Changing a nanobody against a CARD domain-containing protein

The target is a CARD domain-containing protein from Acanthochromis polyacanthus: MSEWLLSARSQLIQGLSDVTVNQLLDRLFDQRVISGEEKDVIRAQTGADKARQLIDRVHRKGPDAVSVLKTALSEVDPFLFRNLNLTFSSGCSGGSGIWVLESILRQFDLHLALYK

The starting nanobody, numbered sequentially along its chain: QVQLQESGGGLVQAGGSLRLSCAASGNIFAELNAGWYRQAPGKEREFVAAILRGGRTDYADSVKGRFTISRDNAKNTVYLQMNSLKPEDTAVYYCASGPIIYWGQGTQVTVSS

Every binding verdict here is computed from predicted structures, and neither structures nor outcomes are measured.

In the starting binder, E31 grazes target S17, A50 rests on target F79, and P99 lies against target V19, T20, Q23 and V76. Do E31N, A50Y and P99S together make the association less stable?

Prediction: Yes, it becomes less stable. No reliable pose emerges, and the three changes cannot be judged separately. The starting design remains the template, the best so far and the basis of the next candidate.

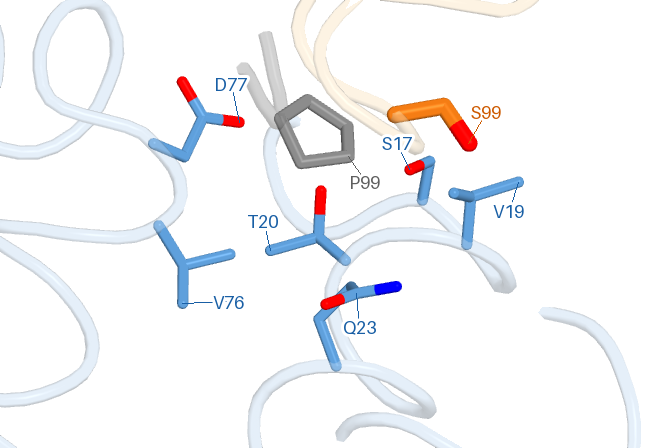
P99S near target V19, T20, Q23 and V76, with the old side chain gray, the new one orange and target residues blue. Throughout, dashed lines are the polar contacts of just the one model drawn; the text goes by what most predictions agree on, which may be fewer bonds.

Binder N33, in CDR1, hydrogen-bonds to target D77 and the backbone of G15. Say we engineer N33S into the binder. Gain, loss, or no real change in binding?

Prediction: A large loss, with no dependable pose. In this template, the shorter serine may be unable to bridge both partners. N33 stays.

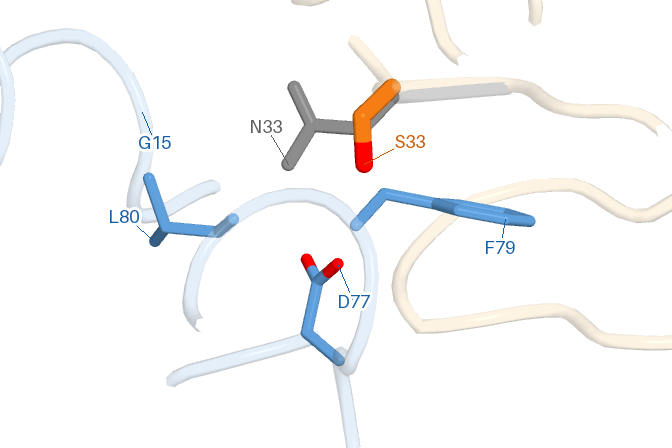
N33S near target G15, D77 and F79.

Binder L52, in CDR2, nestles against target F79, L80 and N83. What does L52Y do to affinity?

Prediction: It lowers it sharply, and the binder cannot be placed with confidence. Tyrosine's length or polar hydroxyl may suit this largely nonpolar patch poorly. The template is unchanged.

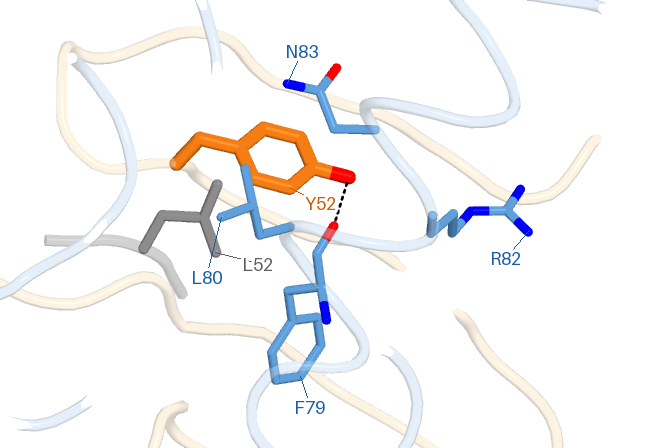
L52Y beside target F79, L80 and N83.

Binder L32 leans on target V19, while N33 and L52 make the contacts just described. Any binding benefit from combining L32N, N33S and L52F?

Prediction: Yes, a benefit, and this becomes the template. N32 only brushes target S17 and T20. S33 keeps the hydrogen bond to D77 and meets F79, while F52 covers the same patch as leucine. Binder G104 also gains a backbone hydrogen bond to target H111. Since N33S alone is harmful, its effect appears to depend on its neighbors. Perhaps a small serine and a larger ring fit together around F79, but no single change can take the credit.

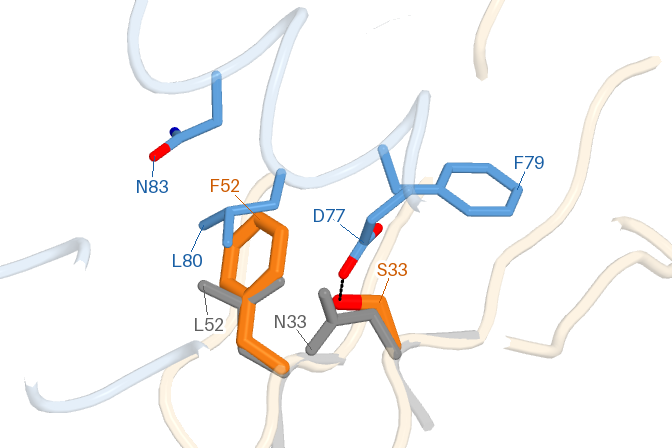
L52F and N33S around target D77, F79, L80 and N83.

Binder N32 skims target S17 and T20, and P99, in CDR3, now rests on target Q23. If N32E and P99Y are the only differences from the template, does binding remain the same?

Prediction: No, it decreases greatly. E32 hydrogen-bonds to S17 and T20, and Y99 lies against V19 and Q23. However, binder R45 loses target L105, and the bond from binder G104 to target H111 disappears. The distant losses may outweigh the local gains. Neither change is kept.

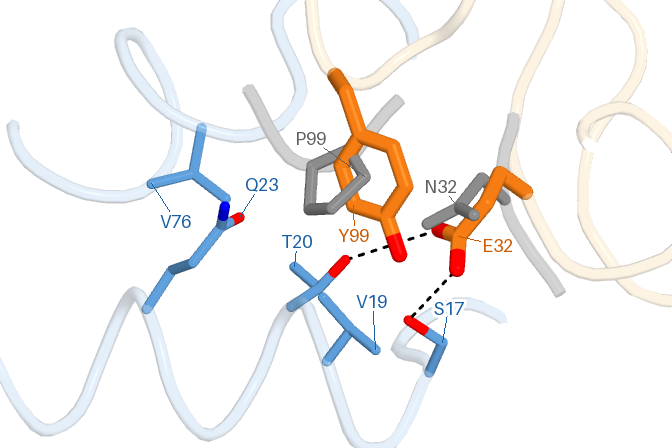
P99Y and N32E near target S17, V19, T20 and Q23.

Binder A50 touches target F79, F52 covers target F79, L80 and N83, and N32 sits lightly at the edge. True or false: N32R, A50G and F52L would cost the binder some of its binding.

Prediction: True, much is lost, so the template stands. L52 keeps the same partners, but G50 hardly reaches F79 and R32 only grazes V19. The pose shifts, separating binder Y37 from target I104 and binder R45 from target L105 and F108. Shrinking the side chains around F79 may loosen the fit.

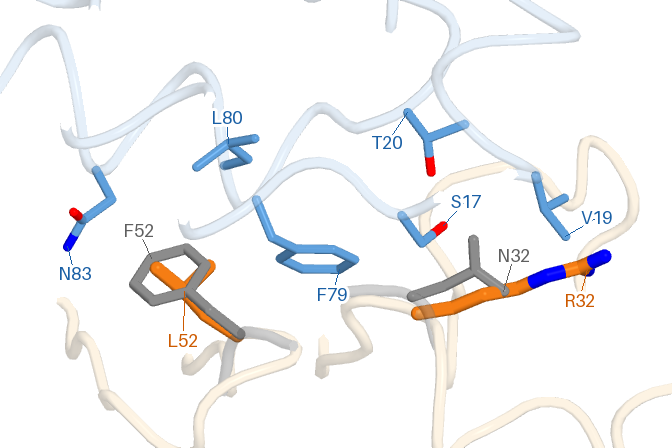
F52L and N32R with target V19, F79, L80 and N83.

Binder A34 makes faint contact with target F79, as does I100 with target Q23 and V76. Do A34S and I100Y make the association less stable?

Prediction: No, it becomes more stable, and both enter the template. S34 remains marginal to F79, whereas Y100 settles against Q23. The ring's greater reach is a plausible explanation, although the serine may contribute.

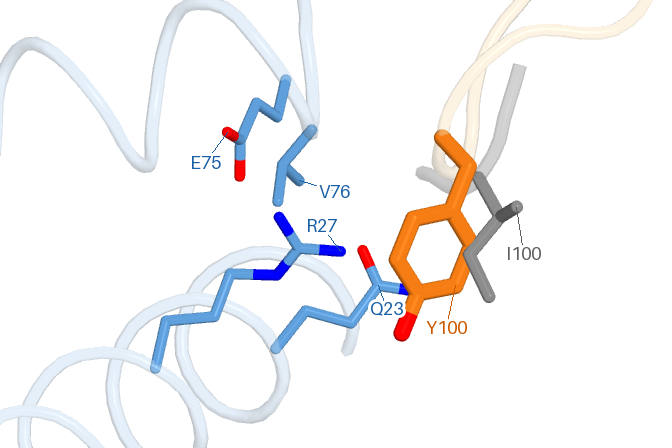
I100Y near target Q23, R27, E75 and V76.

Binder D58 forms a salt bridge with target R82 and a hydrogen bond to N83. Binder A96 sits against target F79, and P99 brushes target Q23 and V76. Say we introduce D58E, A96Y and P99A. Gain, loss, or no real change?

Prediction: A large loss, without a credible pose. Tyrosine could crowd F79, or the longer glutamate could misplace its charge, but the causes cannot be separated. All three are dropped.

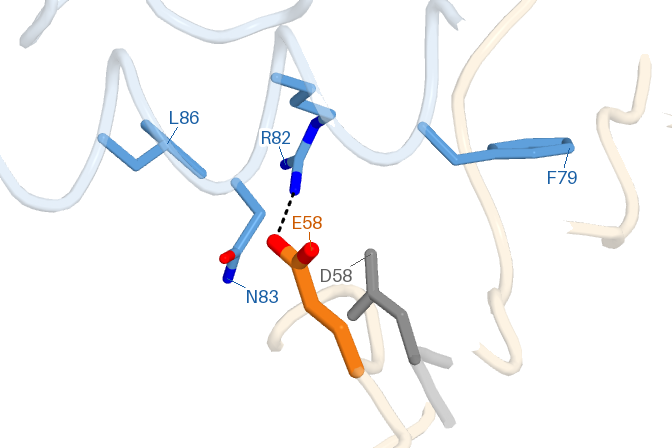
D58E beside target R82 and N83.

Binder R56 hydrogen-bonds to target Q11 and N83, S34 grazes target F79, and F52 occupies its patch on F79, L80 and N83. What do S34H, F52L and R56T do to affinity?

Prediction: They lower it greatly, and none is kept. H34 and L52 retain their predecessors' partners, but T56 scarcely reaches N83, probably being too short for arginine's bonds. The pose moves. Binder Y100 gains a hydrogen bond to target R27, but binder R45 loses its salt bridge to target D109 and binder W103 leaves target F108.

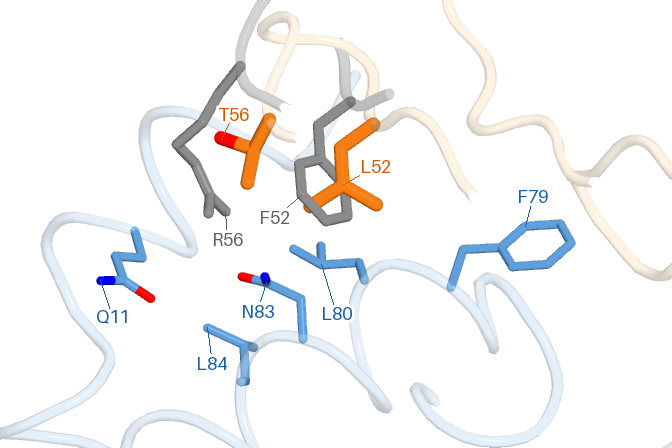
F52L and R56T near target Q11, F79, L80 and N83.

Binder F52, R56 and D58 all meet target N83, with R56 also bonding to Q11 and D58 to R82. Any binding benefit from F52Y, R56Y and D58N?

Prediction: None. They are a severe liability and give no trustworthy pose. Neutral asparagine cannot form a salt bridge, and tyrosine at 52 has already fared badly alone, so several causes are possible. The template stays.

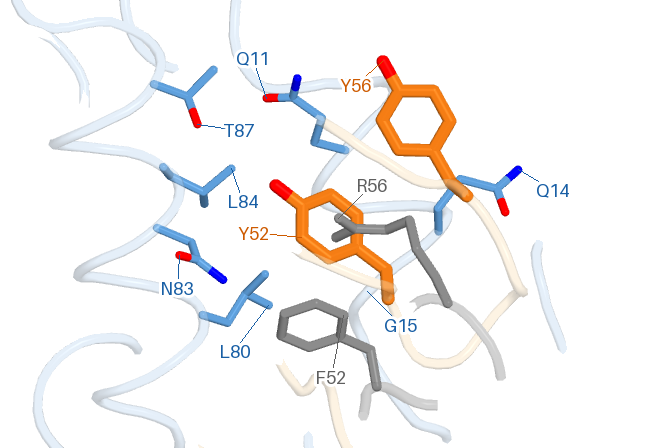
F52Y and R56Y near target Q11, L80 and N83.

Binder S33 hydrogen-bonds to target D77 and touches F79. If S33N is the only difference from the template, does binding remain the same?

Prediction: No, it falls steeply, with no well-defined pose. The residue preferred in the starting design is now unwelcome, perhaps because the altered surroundings, including binder F52, leave less room. S33 is retained.

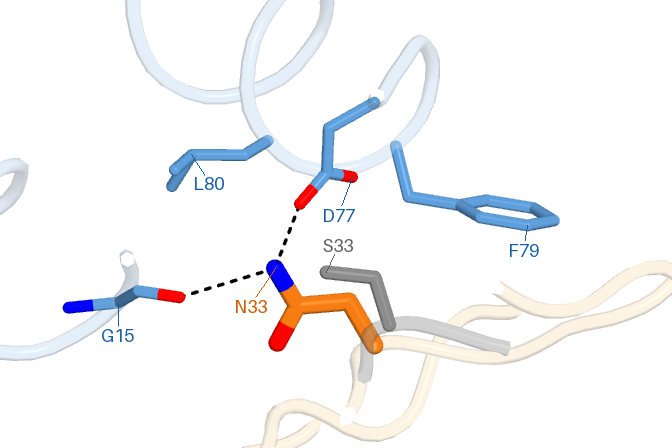
S33N near target G15, D77 and F79.

Binder R53, in CDR2, hydrogen-bonds to the backbone of target Q14 and lies along G15 and S17. True or false: R53Y would cost the binder some of its binding.

Prediction: False; it gains binding and becomes the template. Y53 gives up the hydrogen bond but spreads over G15, L16 and S17, where a flat ring may suit the backbone that glycine leaves exposed. Elsewhere, binder E31 gains a backbone hydrogen bond to target S17, and binder Y100 bonds to target R27 and contacts E75.

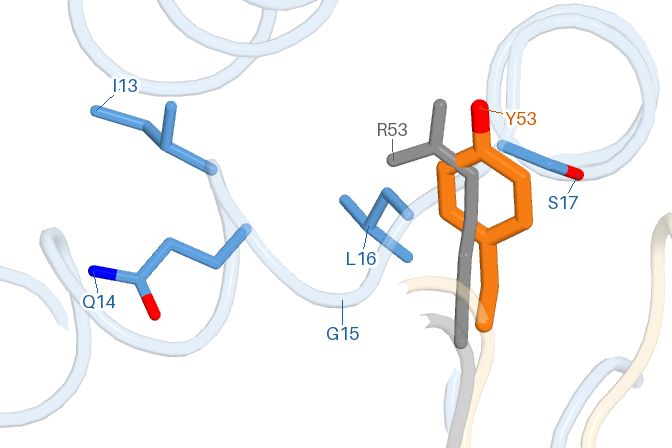
R53Y beside target G15, L16 and S17.

Binder E31, in CDR1, makes that backbone bond to target S17 and rests on V19. Does E31I make the association less stable?

Prediction: Yes, much less stable, so E31 stays. I31 preserves both interactions. Binder Y100 loses its packing against target V76, while binder Y94 and I101 pick up target L112 and F79, respectively. These contacts do not readily explain so large a drop.

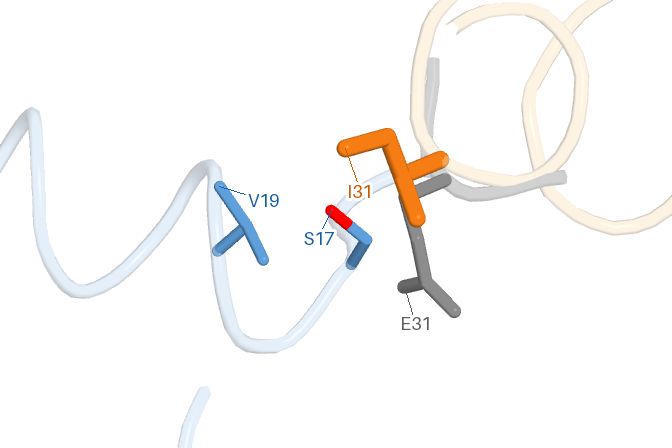
E31I beside target S17 and V19.

Binder F52 covers target F79, L80 and N83, Y53 covers target G15 to S17, and Y100 engages target R27, E75 and V76. Say we make F52W, Y53N and Y100V. Gain, loss, or no real change?

Prediction: A heavy loss, and the pose is uncertain. Tryptophan may be too bulky, while the other changes remove broad rings, but the blame cannot be assigned. The template is unchanged.

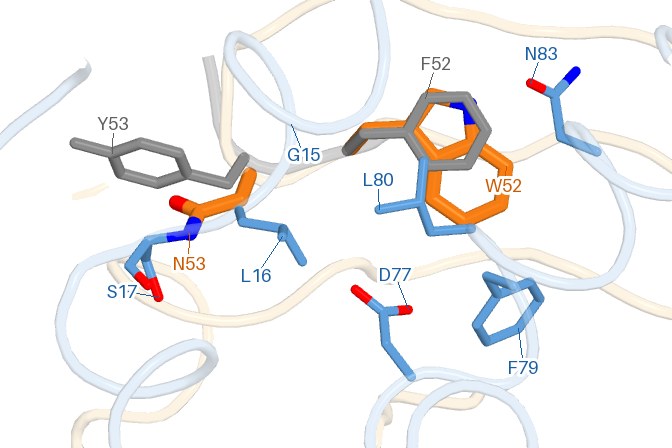
F52W and Y53N near target G15, L16, S17, F79 and L80.

Binder Y100 hydrogen-bonds to target R27, lies against R27, E75 and V76, and pairs backbone to backbone with V76. What does Y100E do to affinity?

Prediction: It lowers it. E100 keeps the backbone bond and forms a salt bridge with R27, but the ring's packing is gone, and binder D58 no longer packs against target N83. Charge pairing seems a poor substitute for that surface, perhaps especially beside acidic E75. Y100 stays.

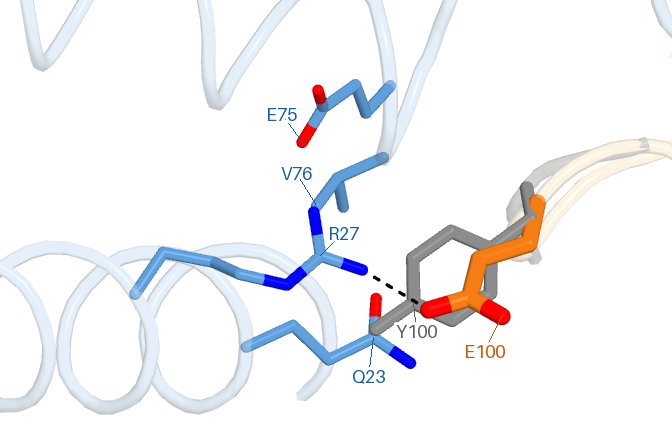
Y100E near target R27, E75 and V76.

Binder G35 grazes target F79, A50 rests on it, and I101 contacts target Q107. Any binding benefit from G35I, A50S and I101R?

Prediction: None. The combination is a major liability, leaves no convincing pose and is discarded. Extra bulk or polarity near F79 could be responsible, as could the new charge at 101.

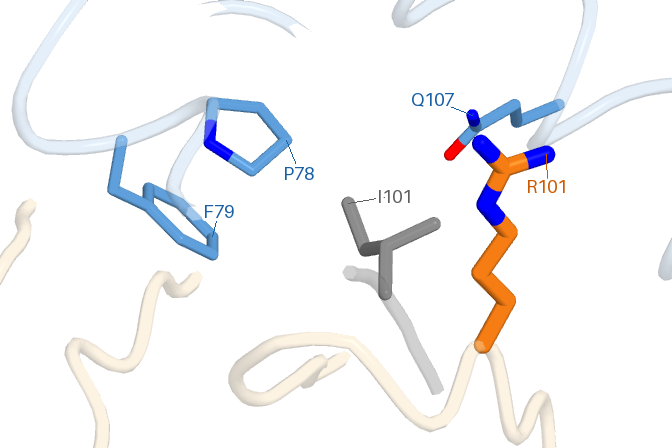
I101R near target P78, F79 and Q107.

Binder S33 still bonds to target D77 beside F79. If S33A is the only difference from the template, does binding remain the same?

Prediction: No, it decreases greatly, and no secure pose is found. Alanine is small but lacks the hydroxyl, which suggests that the bond to D77 matters as well as size. S33 stays.

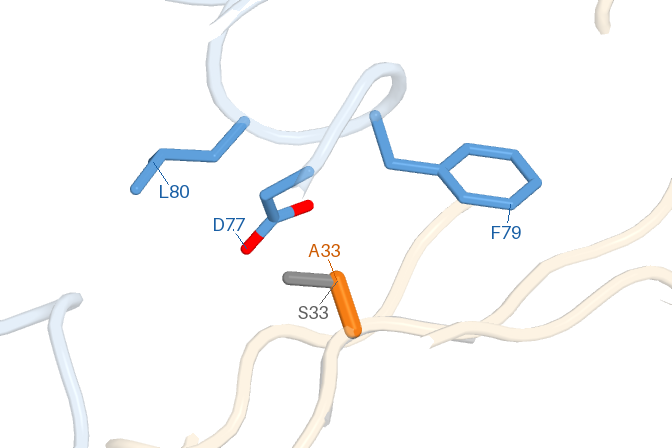
S33A near target D77, F79 and L80.

The best design carries L32N, N33S, A34S, L52F, R53Y and I100Y. It is predicted to bind far better than the start, with moderate confidence in its interface.

Its sequence is: QVQLQESGGGLVQAGGSLRLSCAASGNIFAENSSGWYRQAPGKEREFVAAIFYGGRTDYADSVKGRFTISRDNAKNTVYLQMNSLKPEDTAVYYCASGPYIYWGQGTQVTVSS

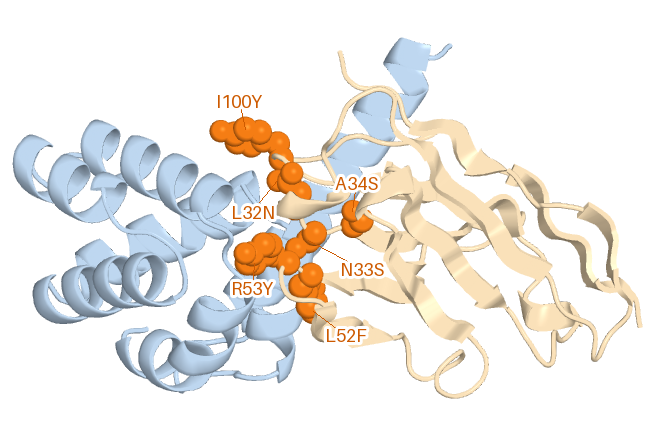
The final complex, with the target pale blue, the binder pale orange and side chains that differ from the start as orange spheres.

The predictions favor a close fit around target F79, with aromatic binder residues Y37, F47 and F52 alongside small A50 and A96. With phenylalanine at 52, they favor serine at 33 to bond with target D77. They also favor tyrosine at binder 53, over target G15 to S17, and at binder 100, against target R27, E75 and V76.

The preferred models keep binder E31 by target S17 and V19, long, polar R56 reaching target Q11 and N83, and acidic D58 paired with target R82. The framework contributes too, with binder Y37, R45, Y94 and W103 meeting the target helix from I104 to H111, though these binder residues are never varied.

The predictions discourage tyrosine at binder 52, isoleucine at 31, glutamate at 100, and asparagine or alanine at 33 in the final setting. Replacing binder A50, R56, D58, A96 or P99 also looks risky, but that evidence comes only from combined changes.